A minibinder for a pterin pyrophosphokinase, side chain by side chain

A tryptophan sits on a strand of our target, just ahead of a loop carrying two histidines. The protein is 2-amino-4-hydroxy-6-hydroxymethyldihydropteridine pyrophosphokinase from Alphaproteobacteria, and we are looking at ranked variants of an 89-residue minibinder that faces this patch with its second and third helices. All structures and binding effects here are computed predictions, and none has been measured.

Here is the target: MILVGIGSNLSGKVGAPIETVKESLNAMQSNGMKILSCSNFYNTPPVGPPGQANYVNLVVRLSSVLMPHGLLDRLQAIENQFERQRSVKWGARTLDLDVLDWHGHMIQGRLNLPHPELTKRGFVLRPLMDVAPEWRDPKTGKSVSTLWNSLCVTEQLKIEKI

And here is the starting binder: SKEKYKEMIKFLKSLLAKPSKTMDDYTKDNIKILIGLLRKLINPKKTDGEQDIEEIKLLVIKGIKEVIEILKDDPKYQEIIKKYEKLVN

Predicted starting complex, target first:
């Protein structure tokens, strides 16, 4: 399966972070990616100076004939297009598109698969359970629910469904 | 079939065994990824969905055709390509 994480905490020309995320789904479908399922949207606090907006995070499951580096190139092109429209605000991102997994392949280099932070991030694991509850870490064989339950309770509590 | 996928692995490995300027690092990485996909087609896990397997079948055919297109004019690979090219028809 192909899994992509989506995040935004900065308003842009498209609008608030939730509208930015929704418009990013349209952009992905126009770029050789078919969205098979989309998680619920989750609110998470930003890391860094106070006064920043919360992140909206989700995970999508895709179908695509793009090879991993071609997929990364398309996702980076979409991120760059959204960045050209952003309002200036330090520490915030208009759009993050991260390849989390690509058919269970382990890749190192310009692209690292599975994404090295996937198993450590509540804002990835929680939406991942919505779209791929059967997913297992290719490296360890651990289920997504096992990984989620390994997080401390304070990390779990930060992840609020919208 | 499994035998067809094993022959595709043999083809891709024989390309990797022959260094050339035409075989850049990007092409080498794609060949290694294709071998990994072929191994998954030969021995799929129970957790592999039917749609994911059909998608991998399409990726493998497309990927091998692209590798052939990149390498076809290099004399070092022409005999190997001629031997195996019908695997992707």
């Amino acid at each position: 399966m192909i899994l992509v994480g989506i995040g935004s905490n900065l308003s842009g020309k498209v609008g608030a972070p939730i509208e930015t995320v929704k418009e990013s789904l349209n952009a992905m479908q126009s770029n050789g990616m078919k969205i098979l399922s989309c998680s619920n949207f989750y609110n998470t606090p930003p890391v860094g100076p106070p006064g920043q907006a919360n992140y909206v995070n989700l995970v999508v499951r895709l179908s695509s004939v793009l090879m991993p580096h071609g997929l990364l190139d398309r996702l980076q092109a979409i991120e760059n297009q959204f960045e050209r429209q952003r309002s200036v605000k330090w520490g915030a991102r208009t759009l993050d598109l991260d390849v989390l997994d690509w058919h269970g392949h382990m890749i190192q280099g310009r692209l690292n698969l599975p994404h090295p932070e996937l198993t450590k991030r509540g804002f990835v694991l929680r939406p991942l359970m919505d779209v791929a509850p059967e997913w297992r870490d290719p490296k360890t064989g651990k289920s997504v629910s096992t990984l989620w339950n390994s997080l401390c309770v304070t990390e779990q509590l930060k992840i609020e469904k919208i | 079939s499994k035998e067809k996928y094993k022959e595709m692995i043999k083809f891709l490995k024989s390309l990797l065994a022959k260094p050339s300027k035409t075989m850049d690092d990007y092409t080498k990485d794609n060949i290694k990824i294709l071998i990994g996909l072929l191994r998954k087609l030969i021995n799929p896990k129970k957790t592999d969905g039917e749609q994911d397997i059909e998608e991998i079948k399409l990726l493998v055919i497309k990927g091998i055709k692209e590798v052939i297109e990149i390498l076809k004019d290099d004399p070092k690979y022409q005999e190997i390509i001629k031997k195996y090219e019908k695997l992707v028809n």

Each design is built on the running best and compared with it, and mutations are always in the binder.

We begin with L37→F/I56→V. In helix 2, L37 rests on the target's W102 and H105, while I56 in helix 3 meets H103. This is a far poorer predicted binder, with no reliable placement on the target. Extra bulk at one position or lost reach at the other could be responsible.

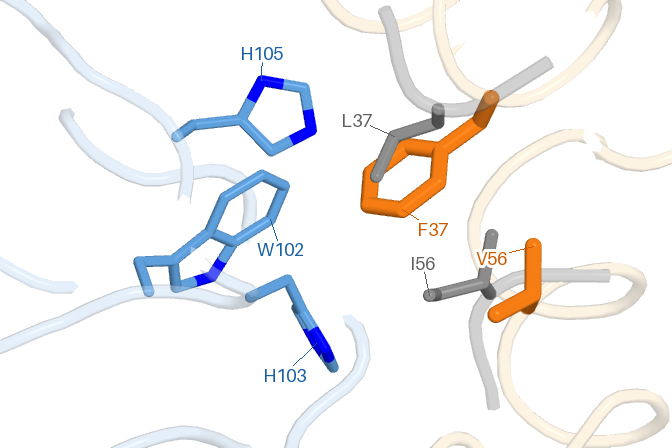
L37→F/I56→V beside target W102, H103 and H105, with old side chains gray, new ones orange and target residues blue. The close-ups each come from a single predicted structure, whose polar contacts are dashed; the discussion ignores those that don't recur across predictions.

Next comes N30→T/I56→H. N30 in helix 2 grazes target M67, and I56 again starts against H103. Predicted binding is much poorer, and the docking is uncertain. A polar ring may be a bad substitute for isoleucine, though we cannot separate the two mutations.

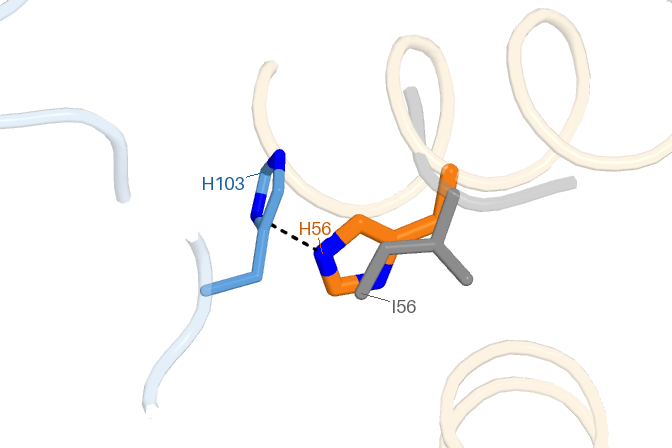
I56→H next to target H103.

I33→Q/D52→M alters both helices. I33 lies against target M67, P68, W102 and I107, while D52 forms a salt bridge with R61 and a hydrogen bond to the M1 backbone. We get a far poorer predicted binder without a dependable pose. The pair makes a hydrophobic contact polar and removes a paired charge, and either could be costly.

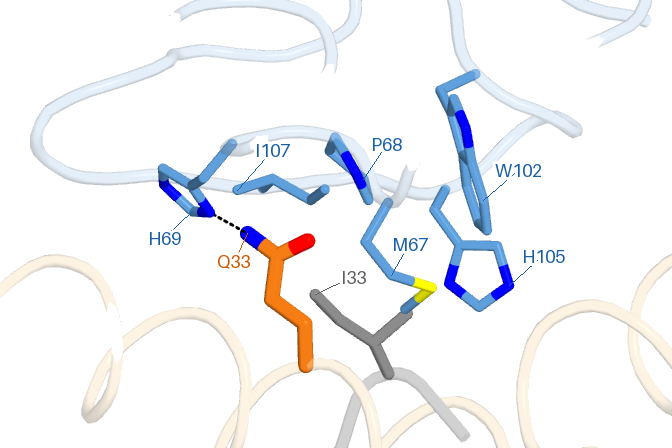
I33→Q among target M67, P68, W102 and I107.

Now consider Y26→F/L59→F. Y26 in helix 2 brushes target H69, and L59 in helix 3 sits on V65 and W102. The design is a much poorer predicted binder, and its position is unresolved. Phenylalanine may be too large at 59, although the lost tyrosine hydroxyl cannot be ruled out.

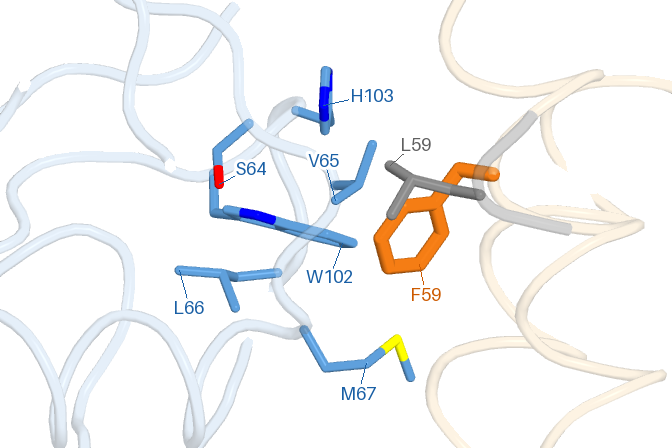
L59→F facing target V65, W102 and their neighbours.

N30→L changes only the asparagine at the edge of target M67. The result is a poorer predicted binder. Leucine beside methionine sounds reasonable, but with no trustworthy pose, we have no contacts to explain the loss.

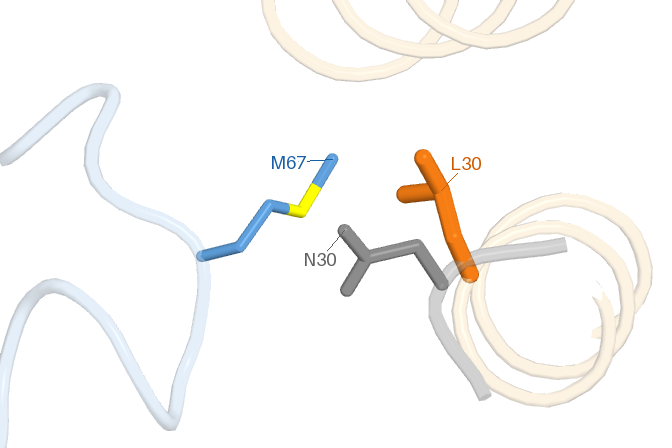
N30→L beside target M67.

With L59→T, we replace the leucine lying on target V65 and W102. This is a far better predicted binder and becomes the running best. Threonine touches the same residues, so the gain probably comes from fit. A smaller side chain may let helix 3 settle closer, which would also agree with the result for the design containing F59.

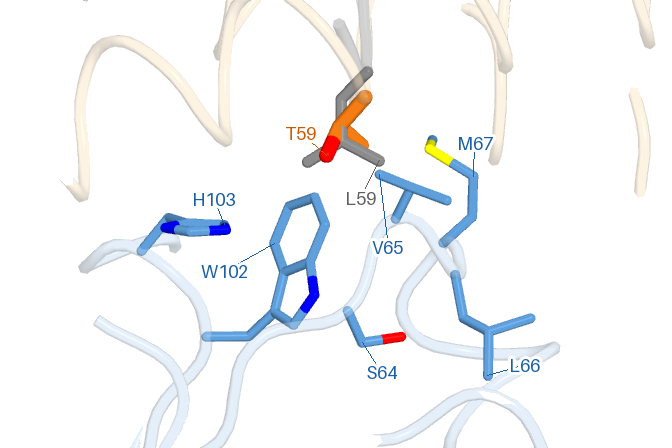
L59→T facing target V65, W102 and their neighbours.

Carrying T59 forward, we come to L37→P, at the leucine covering target W102 and H105. It gives a much poorer predicted binder. Proline keeps those partners, but the interface shifts: among other changes, binder I33 leaves W102 and binder D52 loses its salt bridge to R61. Proline lacks the backbone hydrogen that a helix uses, so it likely distorts helix 2.

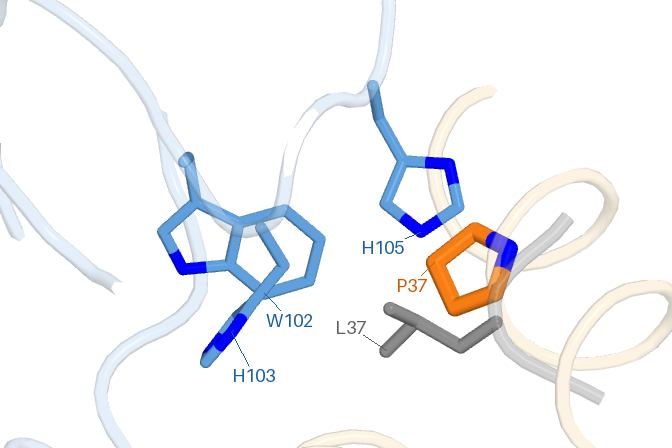
L37→P against target W102, H103 and H105.

E55→K reverses a charge in helix 3, where the glutamate hydrogen bonds to target S63, H103 and the S64 backbone. The lysine variant is a far poorer predicted binder, with no convincing pose. Lysine's charged tip cannot accept hydrogen bonds, which may leave this polar patch unsatisfied.

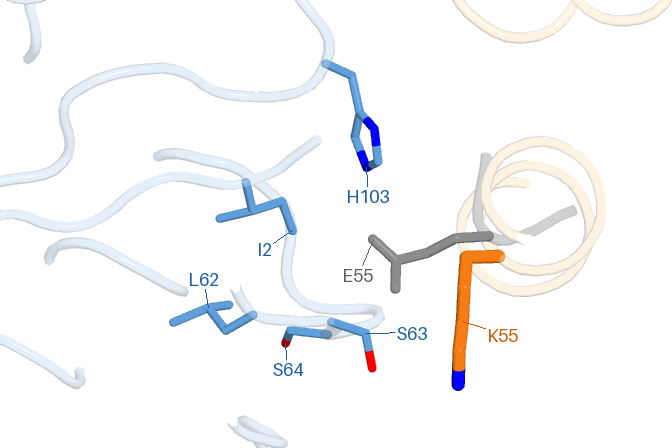
E55→K near target S63, S64 and H103.

N30→L returns, now alongside T59, with the asparagine resting more fully on target M67. Here it makes a much poorer predicted binder, again without a reliable placement. Losing in both settings suggests that asparagine's shape or polarity matters.

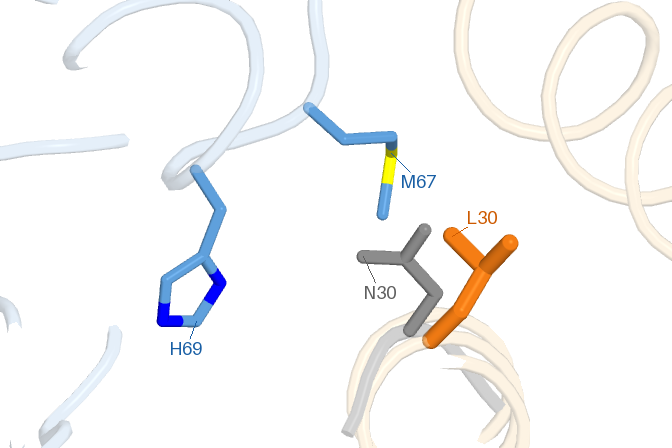
N30→L near target M67 and H69.

Y26→D puts a small acid in place of the ring that now leans on target H69. Predicted binding is about the same, so the tyrosine stays. The aspartate keeps the H69 contact and adds a salt bridge to target R110, while binder N30 gains a hydrogen bond to H69. Perhaps these polar bonds only repay the cost of displacing water.

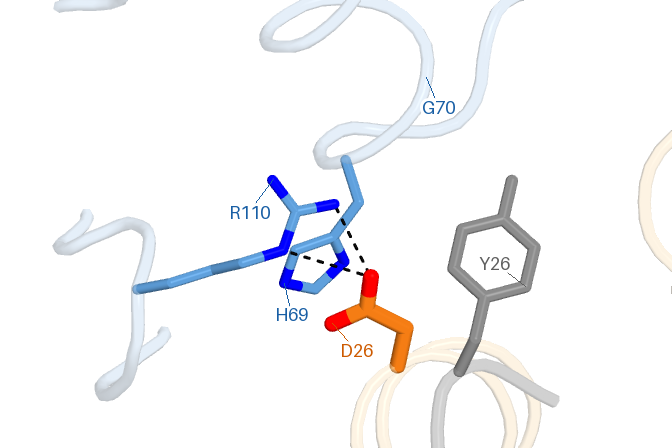
Y26→D with target H69, G70 and R110.

Take E55→L/L58→F. E55 bonds to the target's S63, S64 and H103, and L58, a turn along helix 3, skims V65. Together the mutations yield a poorer predicted binder. L55 touches the same residues without the hydrogen bonds, and F58 still hardly reaches V65. The missing bonds are a plausible cause, though the ring may contribute.

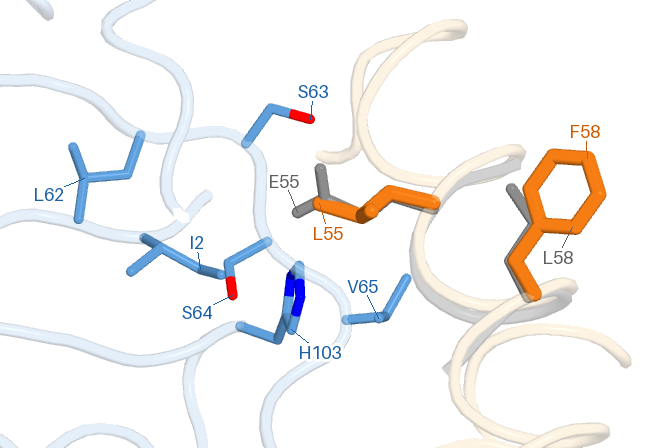
E55→L/L58→F along target S63, S64, V65 and H103.

E55→D shortens that same glutamate, with its bonds to target S63, S64 and H103, by one carbon. We obtain a better predicted binder and a new running best. Aspartate gives up H103 but keeps the bonds to S63 and the S64 backbone. Meanwhile binder L37 and K40 reach target H103, and binder Q51 meets target L36. The shorter acid seems to preserve the polar anchor while letting its neighbours approach.

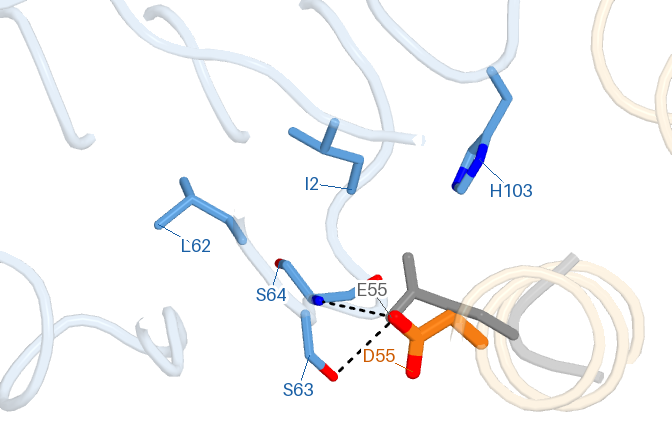
E55→D near target S63, S64 and H103.

With D55 and T59 in place, L58→M changes a leucine that now lies against target V65. The design is neither a better nor a poorer predicted binder, and we keep leucine. Methionine makes the same contact, so either greasy chain appears adequate.

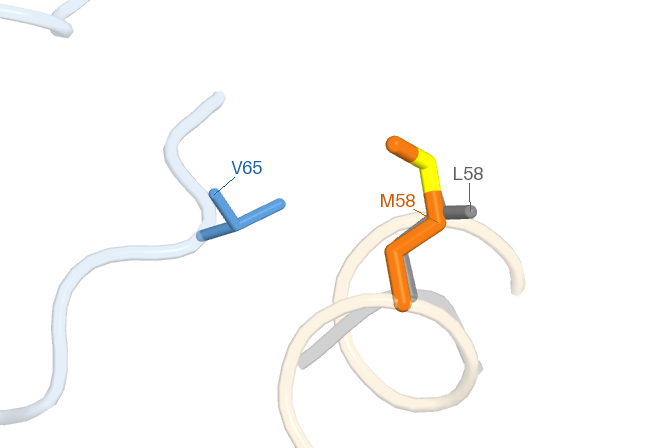
L58→M beside target V65.

D55→N/L58→F replaces both the acid bonded to target S63 and S64 and the leucine on V65. Out comes a poorer predicted binder. Asparagine holds the S64 backbone but drops the bond to S63, as does binder Q51, and F58 only grazes V65. Binder T59 gains a bond to the S64 backbone, apparently too little to compensate. This fits a preference for an acid at 55, but F58 accompanies both neutral replacements, so the cause remains open.

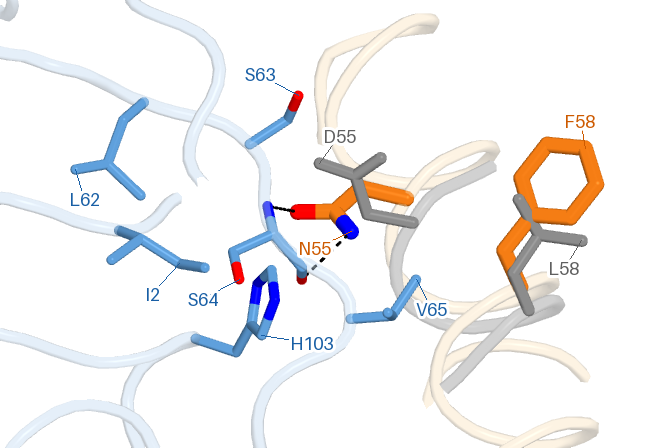
D55→N/L58→F along target S63, S64, V65 and H103.

Further along helix 3, K62→I replaces a lysine in only glancing contact with target V65. It is a comparable predicted binder and is not carried forward. Isoleucine does settle onto V65, but extra packing at this margin seems to be worth little.

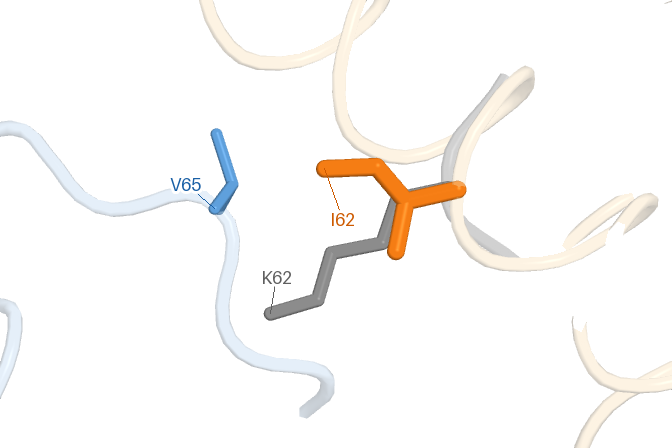
K62→I beside target V65.

Back on helix 2, we have Y26→L/D29→Q. In the running best, Y26 just brushes target H69, and D29 has no consistent partner. This design is a better predicted binder and takes over as the running best. Both new side chains rest against H69. Fuller coverage of that ring may explain the gain, as might removing a charge, and neither mutation can claim it alone.

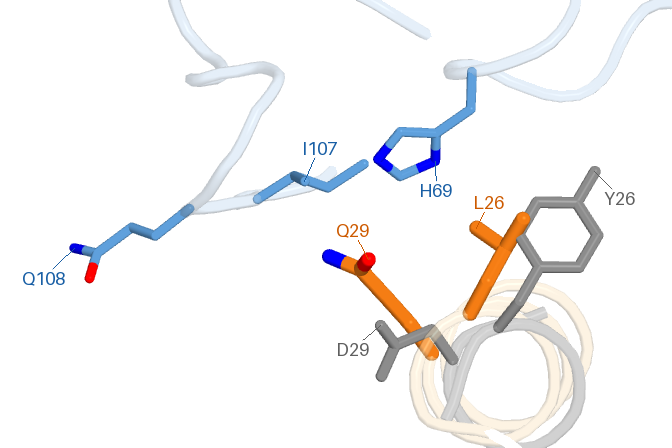
Y26→L/D29→Q with target H69, I107 and Q108.

On that background, L34→I moves the branch point of a helix 2 side chain touching target M67. As a predicted binder it is essentially unchanged, so L34 remains. Isoleucine also meets M67, whose flexibility may accommodate either shape.

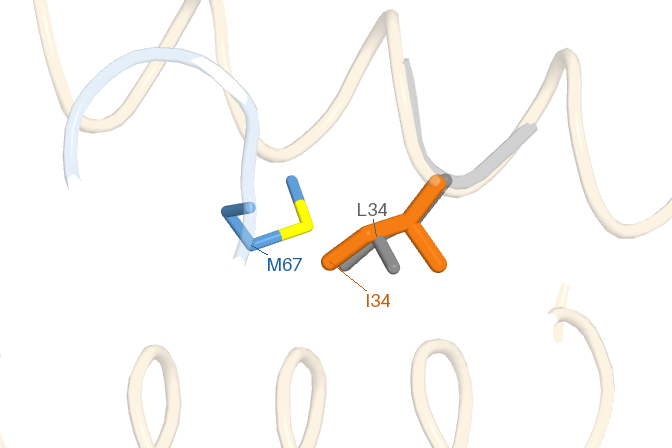
L34→I beside target M67.

I33→L makes the opposite swap, at a residue nestled among target M67, P68, W102, H105 and I107, with a backbone hydrogen bond to H105. The two are about equally good predicted binders, and I33 stays. Leucine keeps all those packing partners, although the hydrogen bond disappears and binder T59 loses touch with W102. Hydrophobic coverage may count for more here than exact branching.

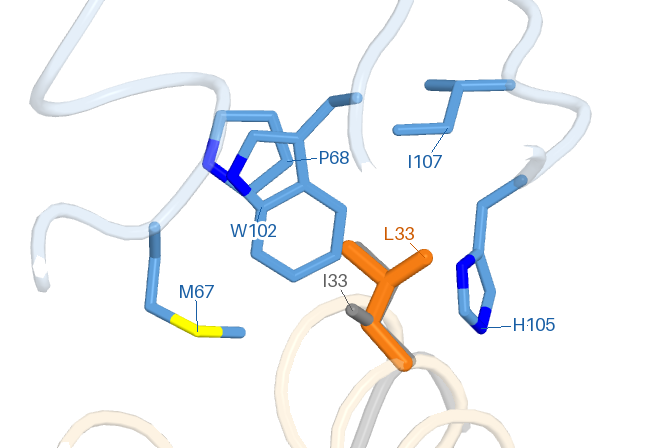
I33→L among target M67, P68, W102, H105 and I107.

The best design overall therefore carries Y26→L/D29→Q/E55→D/L59→T. It is a far better predicted binder than the start, and its interface is modelled with confidence.

Here is its sequence: SKEKYKEMIKFLKSLLAKPSKTMDDLTKQNIKILIGLLRKLINPKKTDGEQDIEDIKLTVIKGIKEVIEILKDDPKYQEIIKKYEKLVN

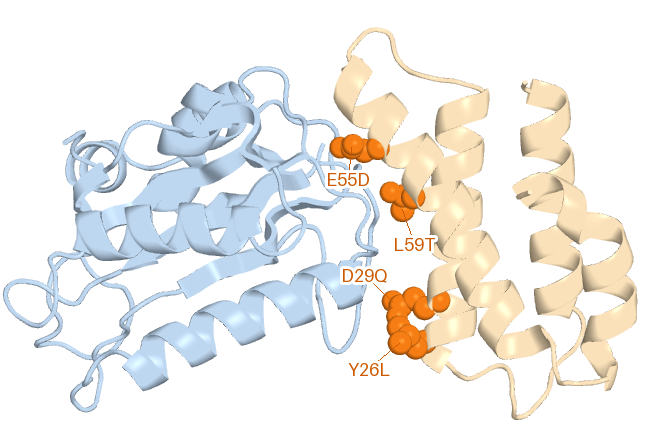
The whole final complex, with the target pale blue, the binder pale orange and side chains that differ from the start as orange spheres.

So what does this target want? Along binder helix 2, the predictions favor aliphatic side chains over the target's W102 and M67: isoleucine or leucine at 33 and 34, and leucine at 37. They prefer asparagine to leucine at 30, and they favor L26 and Q29 together against target H69.

Along helix 3, they favor a small threonine at 59 against target V65 and W102, and a short acid at 55 bonding to S63 and the S64 backbone. The best design also keeps D52 paired with target R61 and I56 on target H103, though neither is tested alone. Methionine at 58 and isoleucine at 62 are tolerated without benefit.

The predictions argue against proline at 37 and lysine at 55. Less certainly, because those mutations come in pairs, they also discourage a polar residue at 33, neutral replacements for the acids at 52 and 55, and phenylalanine at 37, 58 or 59.